# A minibinder against the AP complex sigma subunit

The target is the sigma subunit of an AP complex, one of the adaptors that sort cargo into transport vesicles.

Target sequence: MIRCFLVINNFGKPRLIKFYERLSNEERQKAIEDAYRLVSKRLDDLCNFVEDDNLFGGDSQLIYRHFATLYFIVICDKAESELGILDLIQVYVETLDKSFENVCELDIIFNQQKAGLILDQMITGGLVLETNSQEIVTKYKELERSMKQQEKESSNKNAGGTTGSYNKSPRAF

Starting binder: PSKDDLFKMLSKQADGIDDMGDPSLDLIIRVFRKNGYDGLSREDFERAYARAKEEKRLRDKGLIN

The two are predicted to dock like this:
């Protein structure tokens, strides 16, 4: 089970935060601070894998990638494969790069909701649903289209009056 | 969007941009143009960014609201 997915910059400022379990504000802040502390002091040539008995109250592992100015961090239980989680992070970064056309930190800042919705196509409730970058883009684009269609249909209902009980309102105008 | 809309958006994002360290103006222009600000000149960006940075600097020092 994935417990959280964090995107944190080189200065420890969070850019995207997803928790897949219920935590207090204090517990969320502690997890963010601990994750940054664990990744920020490591040299680039070190293993991208950290076990820490105090992380999420214990029995957790932290897997991460450093990509330009951002740390992409997963905290999960020990049932998750380190290599599987590294691949998941790689797929997310590739999907962001496809979606934003040469993604950078500022793209995430400007479009935090889009970055979060893309991640939601991959992970739901701490479970990995999709790892194919093109399928993730396709699912996101269909979600985006569906949200626009709902907005359009809601507008039409307000304008058109859908109450069939009054068949007196001709729409032909 | 207008030059004033550009300034307003740069001001809204000022803390996030500042927290990146010191991003280049070229990077800011590229990202903003992807987000609907493609009809504005480089000079428009230079003026708006300089103004937004100065206003943030003054707010951080408590000299304006």
């Amino acid at each position: 089970m994935i417990r959280c997915f964090l995107v944190i910059n080189n200065f420890g400022k969070p850019r995207l935060i997803k928790f897949y379990e219920r935590l207090s504000n204090e517990e969320r802040q502690k997890a963010i601070e601990d994750a940054y502390r664990l990744v920020s002091k490591r040299l680039d040539d070190l293993c991208n894998f950290v076990e820490d008995d105090n992380l999420f109250g214990g029995d957790s592992q932290l897997i991460y990638r450093h990509f330009a100015t951002l740390y992409f961090i997963v905290i999960c239980d020990k049932a998750e494969s380190e290599l599987g989680i590294l691949d998941l992070i790689q797929v997310y970064v590739e999907t962001l790069d496809k979606s934003f056309e040469n993604v950078c930190e500022l793209d995430i800042i400007f479009n935090q909701q889009k970055a979060g919705l893309i991640l939601d196509q991959m992970i739901t409730g701490g479970l990995v649903l999709e790892t194919n970058s093109q399928e993730i883009v396709t699912k996101y684009k269909e979600l985006e289209r569906s949200m626009k269609q709902q907005e359009k249909e809601s507008s039409n209902k307000n304008a058109g009056g859908t109450t069939g009980s009054y068949n007196k309102s001709p729409r032909a105008f | 969007p207008s030059k004033d809309d550009l300034f307003k958006m740069l001001s809204k994002q000022a803390d996030g941009i500042d927290d990146m360290g010191d991003p280049s103006l070229d990077l800011i222009i590229r990202v903003f143009r992807k987000n609907g600000y493609d009809g504005l000149s480089r000079e428009d960006f230079e003026r708006a960014y300089a103004r937004a940075k100065e206003e943030k600097r003054l707010r951080d020092k408590g000299l304006i609201n």

The site combines a mostly helical stretch of the target, F100 to Q112, with strand residues N9 and R15 and the loop between them. The 65-residue binder approaches it with its first two helices. All structures and effects here are computational predictions, not measurements. Each step mutates the best design so far, the template.

## Around target F110 and D107

Step 1 makes M9Q and K61L, and the predicted outcome is a gain in binding. Glutamine lies against target F110 as methionine did, and binder V31 now reaches that ring too. Position 61, in helix 3, has no lasting contact either way. Neither mutation can take sole credit, and both enter the template.

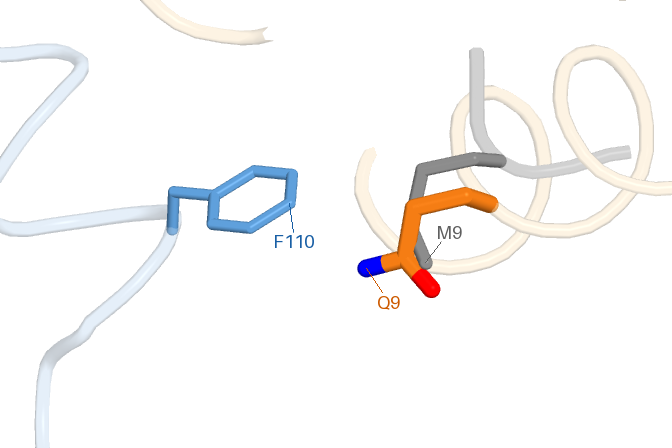
M9Q beside target F110, with the old side chain gray, the new one orange and target residues blue. Only one of the repeated predictions is pictured each time, with dashes for its possible hydrogen bonds; a bond that most other predictions lack is treated as absent in the text.

Step 2 makes Q9M and K34E, which the calculations indicate strongly disfavor complex formation. No reliable pose emerges. Binder K34 had hydrogen-bonded to the backbone of target F100 and E101 and formed a salt bridge with D107. Since the starting design accommodated M9, the likelier cause is glutamate facing an acid and backbone carbonyls. The template stays.

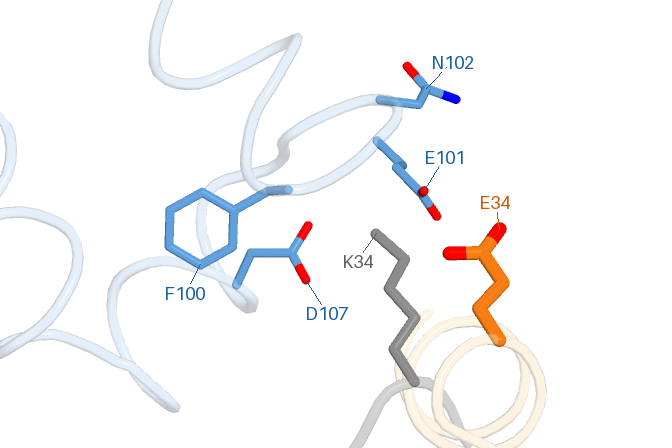
K34E laid onto the earlier pose, with target F100, E101, N102 and D107.

In step 3, F32A ranks level with the template for predicted binding and is not kept. Alanine only grazes target F110, where phenylalanine rested against it. Binder L10 now meets F110, perhaps compensating, while binder L27 leaves target C104.

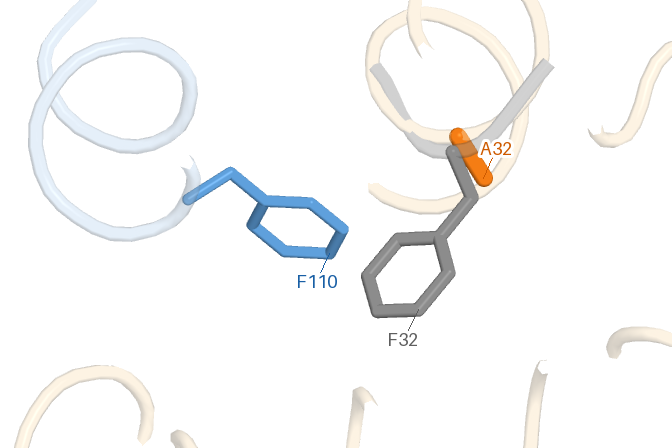
F32A beside target F110.

## Facing the target strand and L106

Step 4 brings G16K and R47E, with a predicted gain in binding. Lysine keeps glycine's backbone hydrogen bond to target R15, lays its chain along I109 and hydrogen-bonds to Q112. Nearby, binder I17 moves from target L106 to F110, P23 meets L106, and Q9 and M20 lose F110 and I109, respectively. Position 47 stays off the interface, so lysine is the plausible contributor, though it is not tested alone. Both are carried forward.

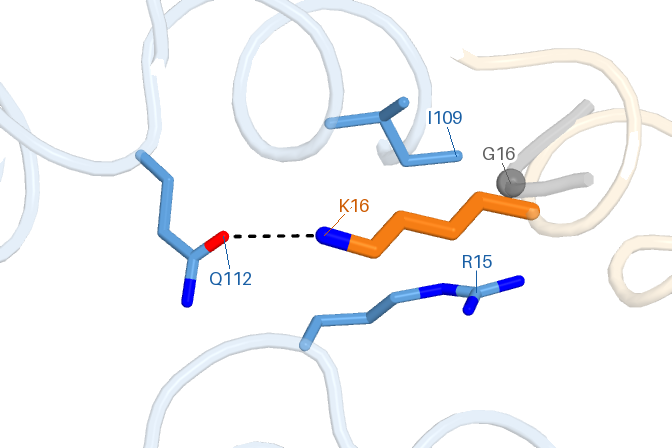
G16K with target R15, I109 and Q112.

Step 5 combines M20Y and L27Y, which are computed to disfavor the complex strongly. The model can no longer place the binder with confidence. Binder M20 had nestled against target E105 and L106, and L27 against L106. Either ring might crowd this patch, and both are dropped.

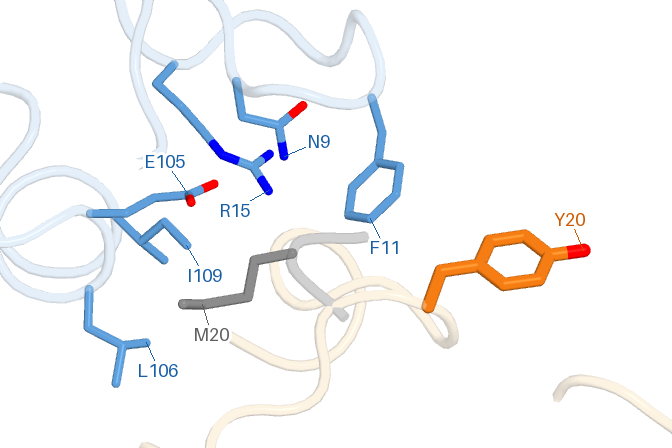
M20Y laid onto the earlier pose, with target residues including E105, L106 and I109.

In step 6, D19N ranks below the template for predicted binding and is discarded. Asparagine retains the backbone hydrogen bond to target N9 and the contact with K13, and even adds a hydrogen bond to R15. The cost probably comes from removing a negative charge beside those two basic residues.

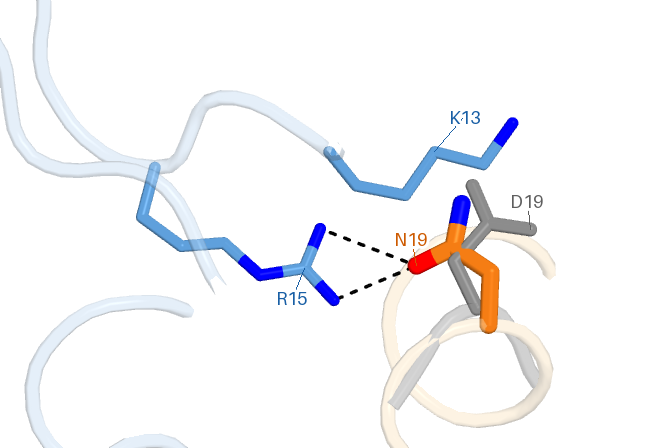
D19N with target K13 and R15.

Step 7 makes D19E and L61K, with no real change in predicted binding. Glutamate preserves the contacts with target N9 and K13 and forms a salt bridge with R15, while binder M20 regains target I109. Position 61 remains out of contact. The result fits a preference for an acid at 19, but the template is unchanged.

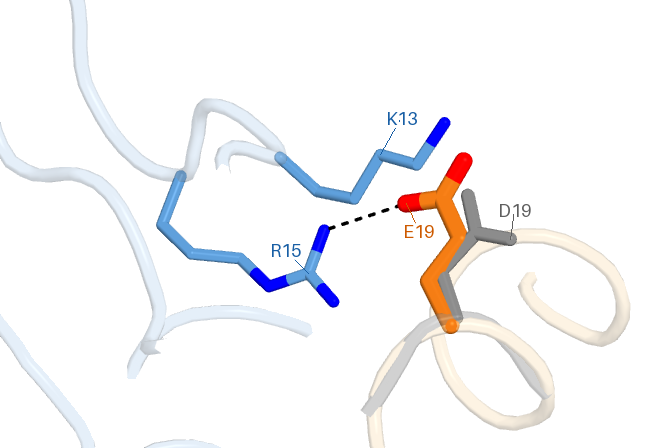
D19E with target K13 and R15.

## Helix 2 and its neighbors

Step 8 tries L27E and D60E, which the calculations find neutral toward complex formation. Glutamate leans on target L106 as leucine did, presumably through its methylenes, and position 60 makes no persistent contact. Position 27 thus seems not to require a hydrophobic residue. Neither mutation is kept.

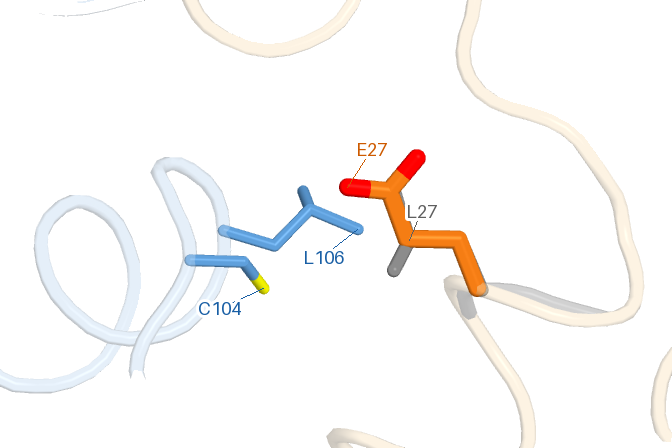
L27E with target C104 and L106.

In step 9, D19E with F32Y ranks far below the template for predicted binding. The pose shifts: tyrosine touches target L106 as well as F110, position 19 disengages, and binder I17, P23 and I28 lose their hydrophobic contacts. Since E19 was tolerated in step 7, suspicion falls on the added hydroxyl at 32, or on the combination. The pair is rejected.

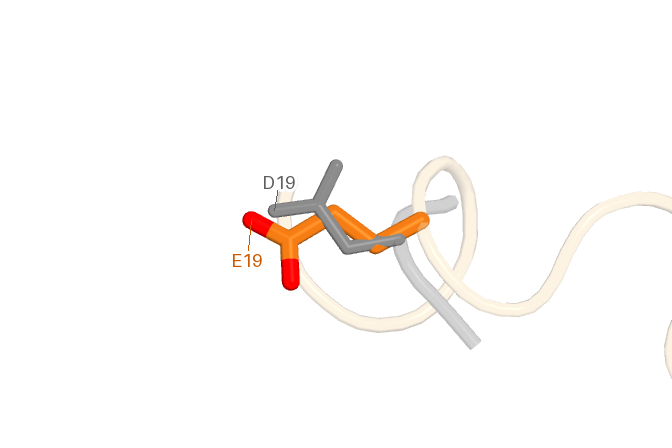
D19E, with the old binder laid onto the new pose and no target residue near enough to draw.

Step 10 makes M20F and V31I, and the predicted outcome is a large loss of binding. No dependable pose remains. Binder M20 had met target E105 and L106, and V31 had sat against L106 and D107. Both replacements are bulkier, and this is again a ring at 20, suggesting limited room without showing which mutation is responsible. The template stands.

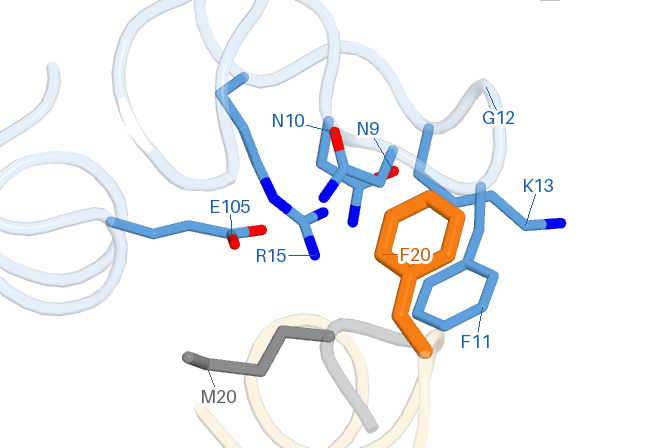
M20F laid onto the earlier pose, with target residues including N9, F11, R15 and E105.

Step 11 pairs D19T and K34I, which are calculated to work strongly against the complex. The binder finds no convincing placement. Threonine removes the acid beside target K13, and isoleucine cannot reproduce lysine's bonds to target F100, E101 and D107. Either loss could matter, and neither mutation is retained.

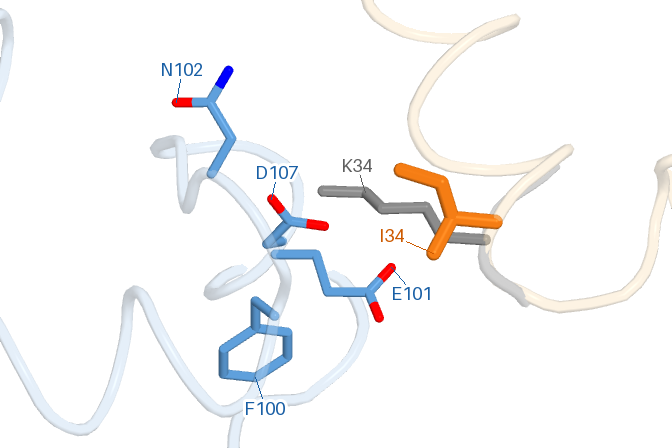
K34I laid onto the earlier pose, with target F100, E101, N102 and D107.

## The binder's loops and the rim

In step 12, Y37F ranks about equal to the template for predicted binding. Neither ring holds a steady target contact from this loop, although binder N35 picks up a hydrogen bond to target N111. The hydroxyl appears dispensable here, and tyrosine stays.

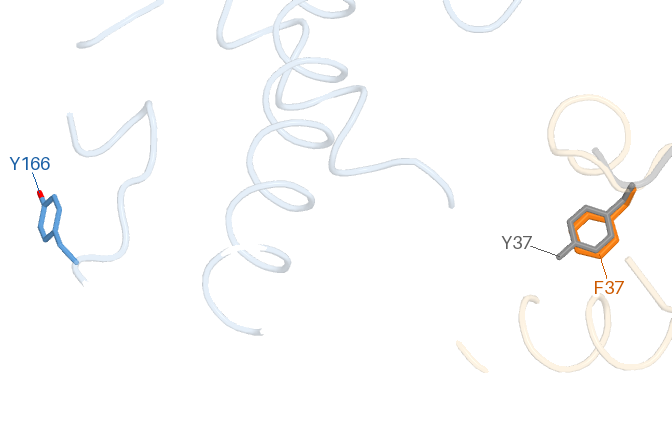
Y37F near target Y166.

Step 13 makes G21S, with a predicted loss of binding. Serine presses against target F11, which glycine only brushed. Binder I17, M20 and L27 gain contacts with target L106, I109 and C104, respectively, while P23 loses L106. These contacts do not explain the loss; the loop may need glycine's backbone freedom. G21 stays.

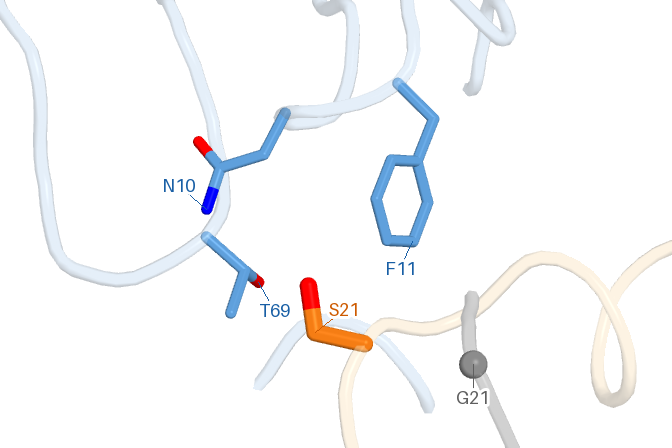
G21S with target N10, F11 and T69.

Step 14 combines L27Y and R30L, which the calculations indicate strongly disfavor the complex. The pose becomes uncertain. Leucine cannot replace the arginine's hydrogen bond to the backbone of target N102, and tyrosine again puts a ring beside target L106. Y27 has never been tried alone, so the cause is unresolved. Both are dropped.

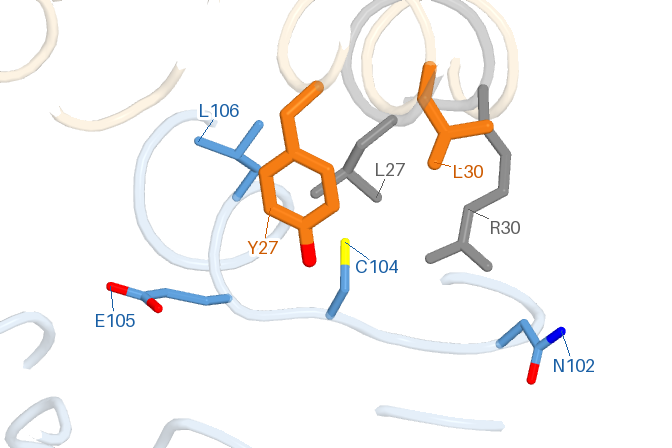
L27Y and R30L with target N102, C104, E105 and L106.

In step 15, P23S ranks far below the template for predicted binding and is set aside. Proline rested against target L106, whereas serine makes no lasting contact. Beyond that small hydrophobic surface, proline may supply the rigidity that organizes the loop between helices 1 and 2.

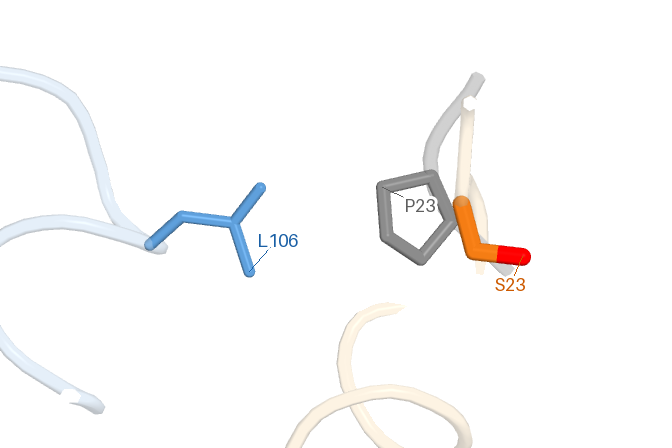
P23S beside target L106.

## Along helix 1

Step 16 makes Q13L, and the predicted outcome is a gain in binding. Leucine touches target I109 and F110 just as glutamine did, but a nonpolar side chain probably suits those partners better. Binder Q9 regains target F110, M20 regains I109, and I17 returns from F110 to L106, which P23 releases. L13 joins the template.

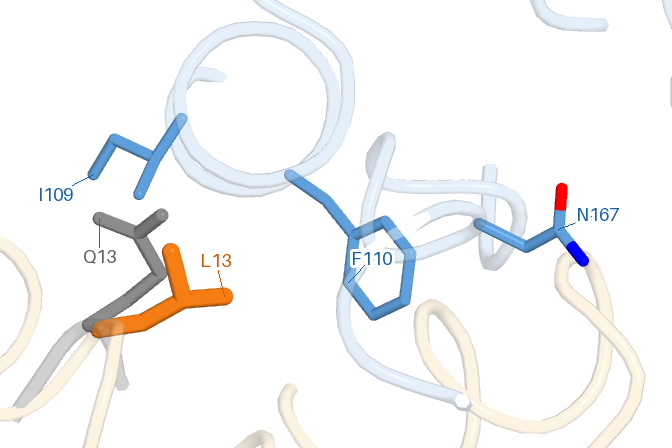
Q13L with target I109, F110 and N167.

Step 17 makes S11A, computed to be neutral toward complex formation. Neither side chain engages the target steadily, which fits the result, and serine stays.

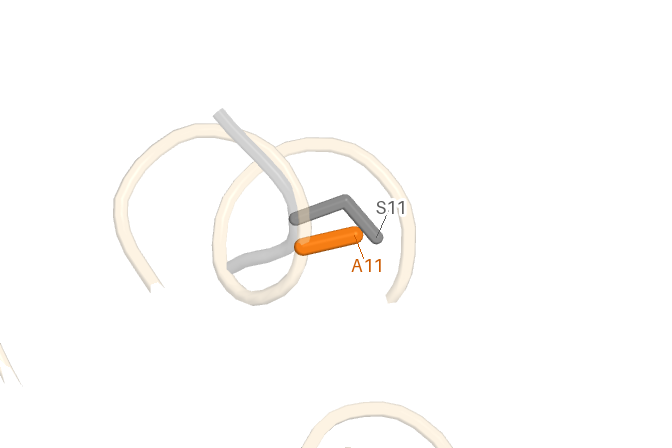
S11A, with no target residue near enough to draw.

## What the target asks of a binder

The best design comes from step 16 and carries M9Q, Q13L, G16K, R47E and K61L. Its interface is confidently modelled, and its predicted binding is far better than the start's.

Final binder: PSKDDLFKQLSKLADKIDDMGDPSLDLIIRVFRKNGYDGLSREDFEEAYARAKEEKRLRDLGLIN

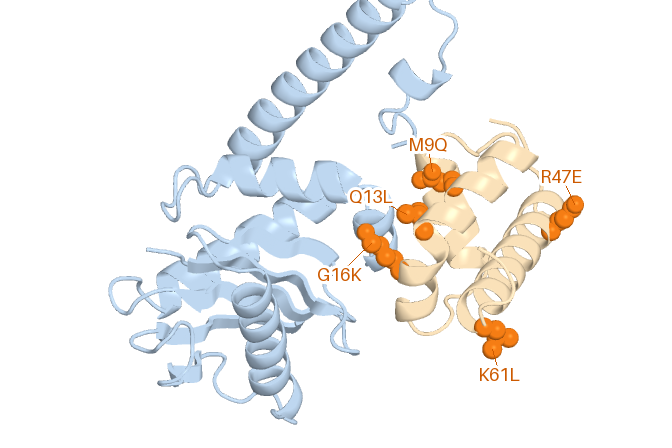
The final complex, with the target pale blue, the binder pale orange and side chains that differ from the start as orange spheres.

The predictions favor nonpolar cover over target L106, I109 and F110. Binder L13, I17, M20, I28 and V31 supply it, with Q9, F32, N35 and Y37 also around F110. Leucine at 13 is the only improvement isolated to a single mutation.

Around that patch, they favor lysine at binder 34 for target D107 and the nearby backbone, an acid at 19 beside target K13 and R15, and probably lysine at 16 reaching target I109 and Q112. Binder G21 and P23 are best preserved, while positions 11, 27, 32 and 37 each tolerate at least one substitution.

The models argue against neutralizing position 19 or replacing K34. They also caution against rings at 20 or 27, tyrosine at 32, isoleucine at 31 and leucine at 30. Apart from D19N, all these warnings come from paired mutations, so individual blame remains uncertain.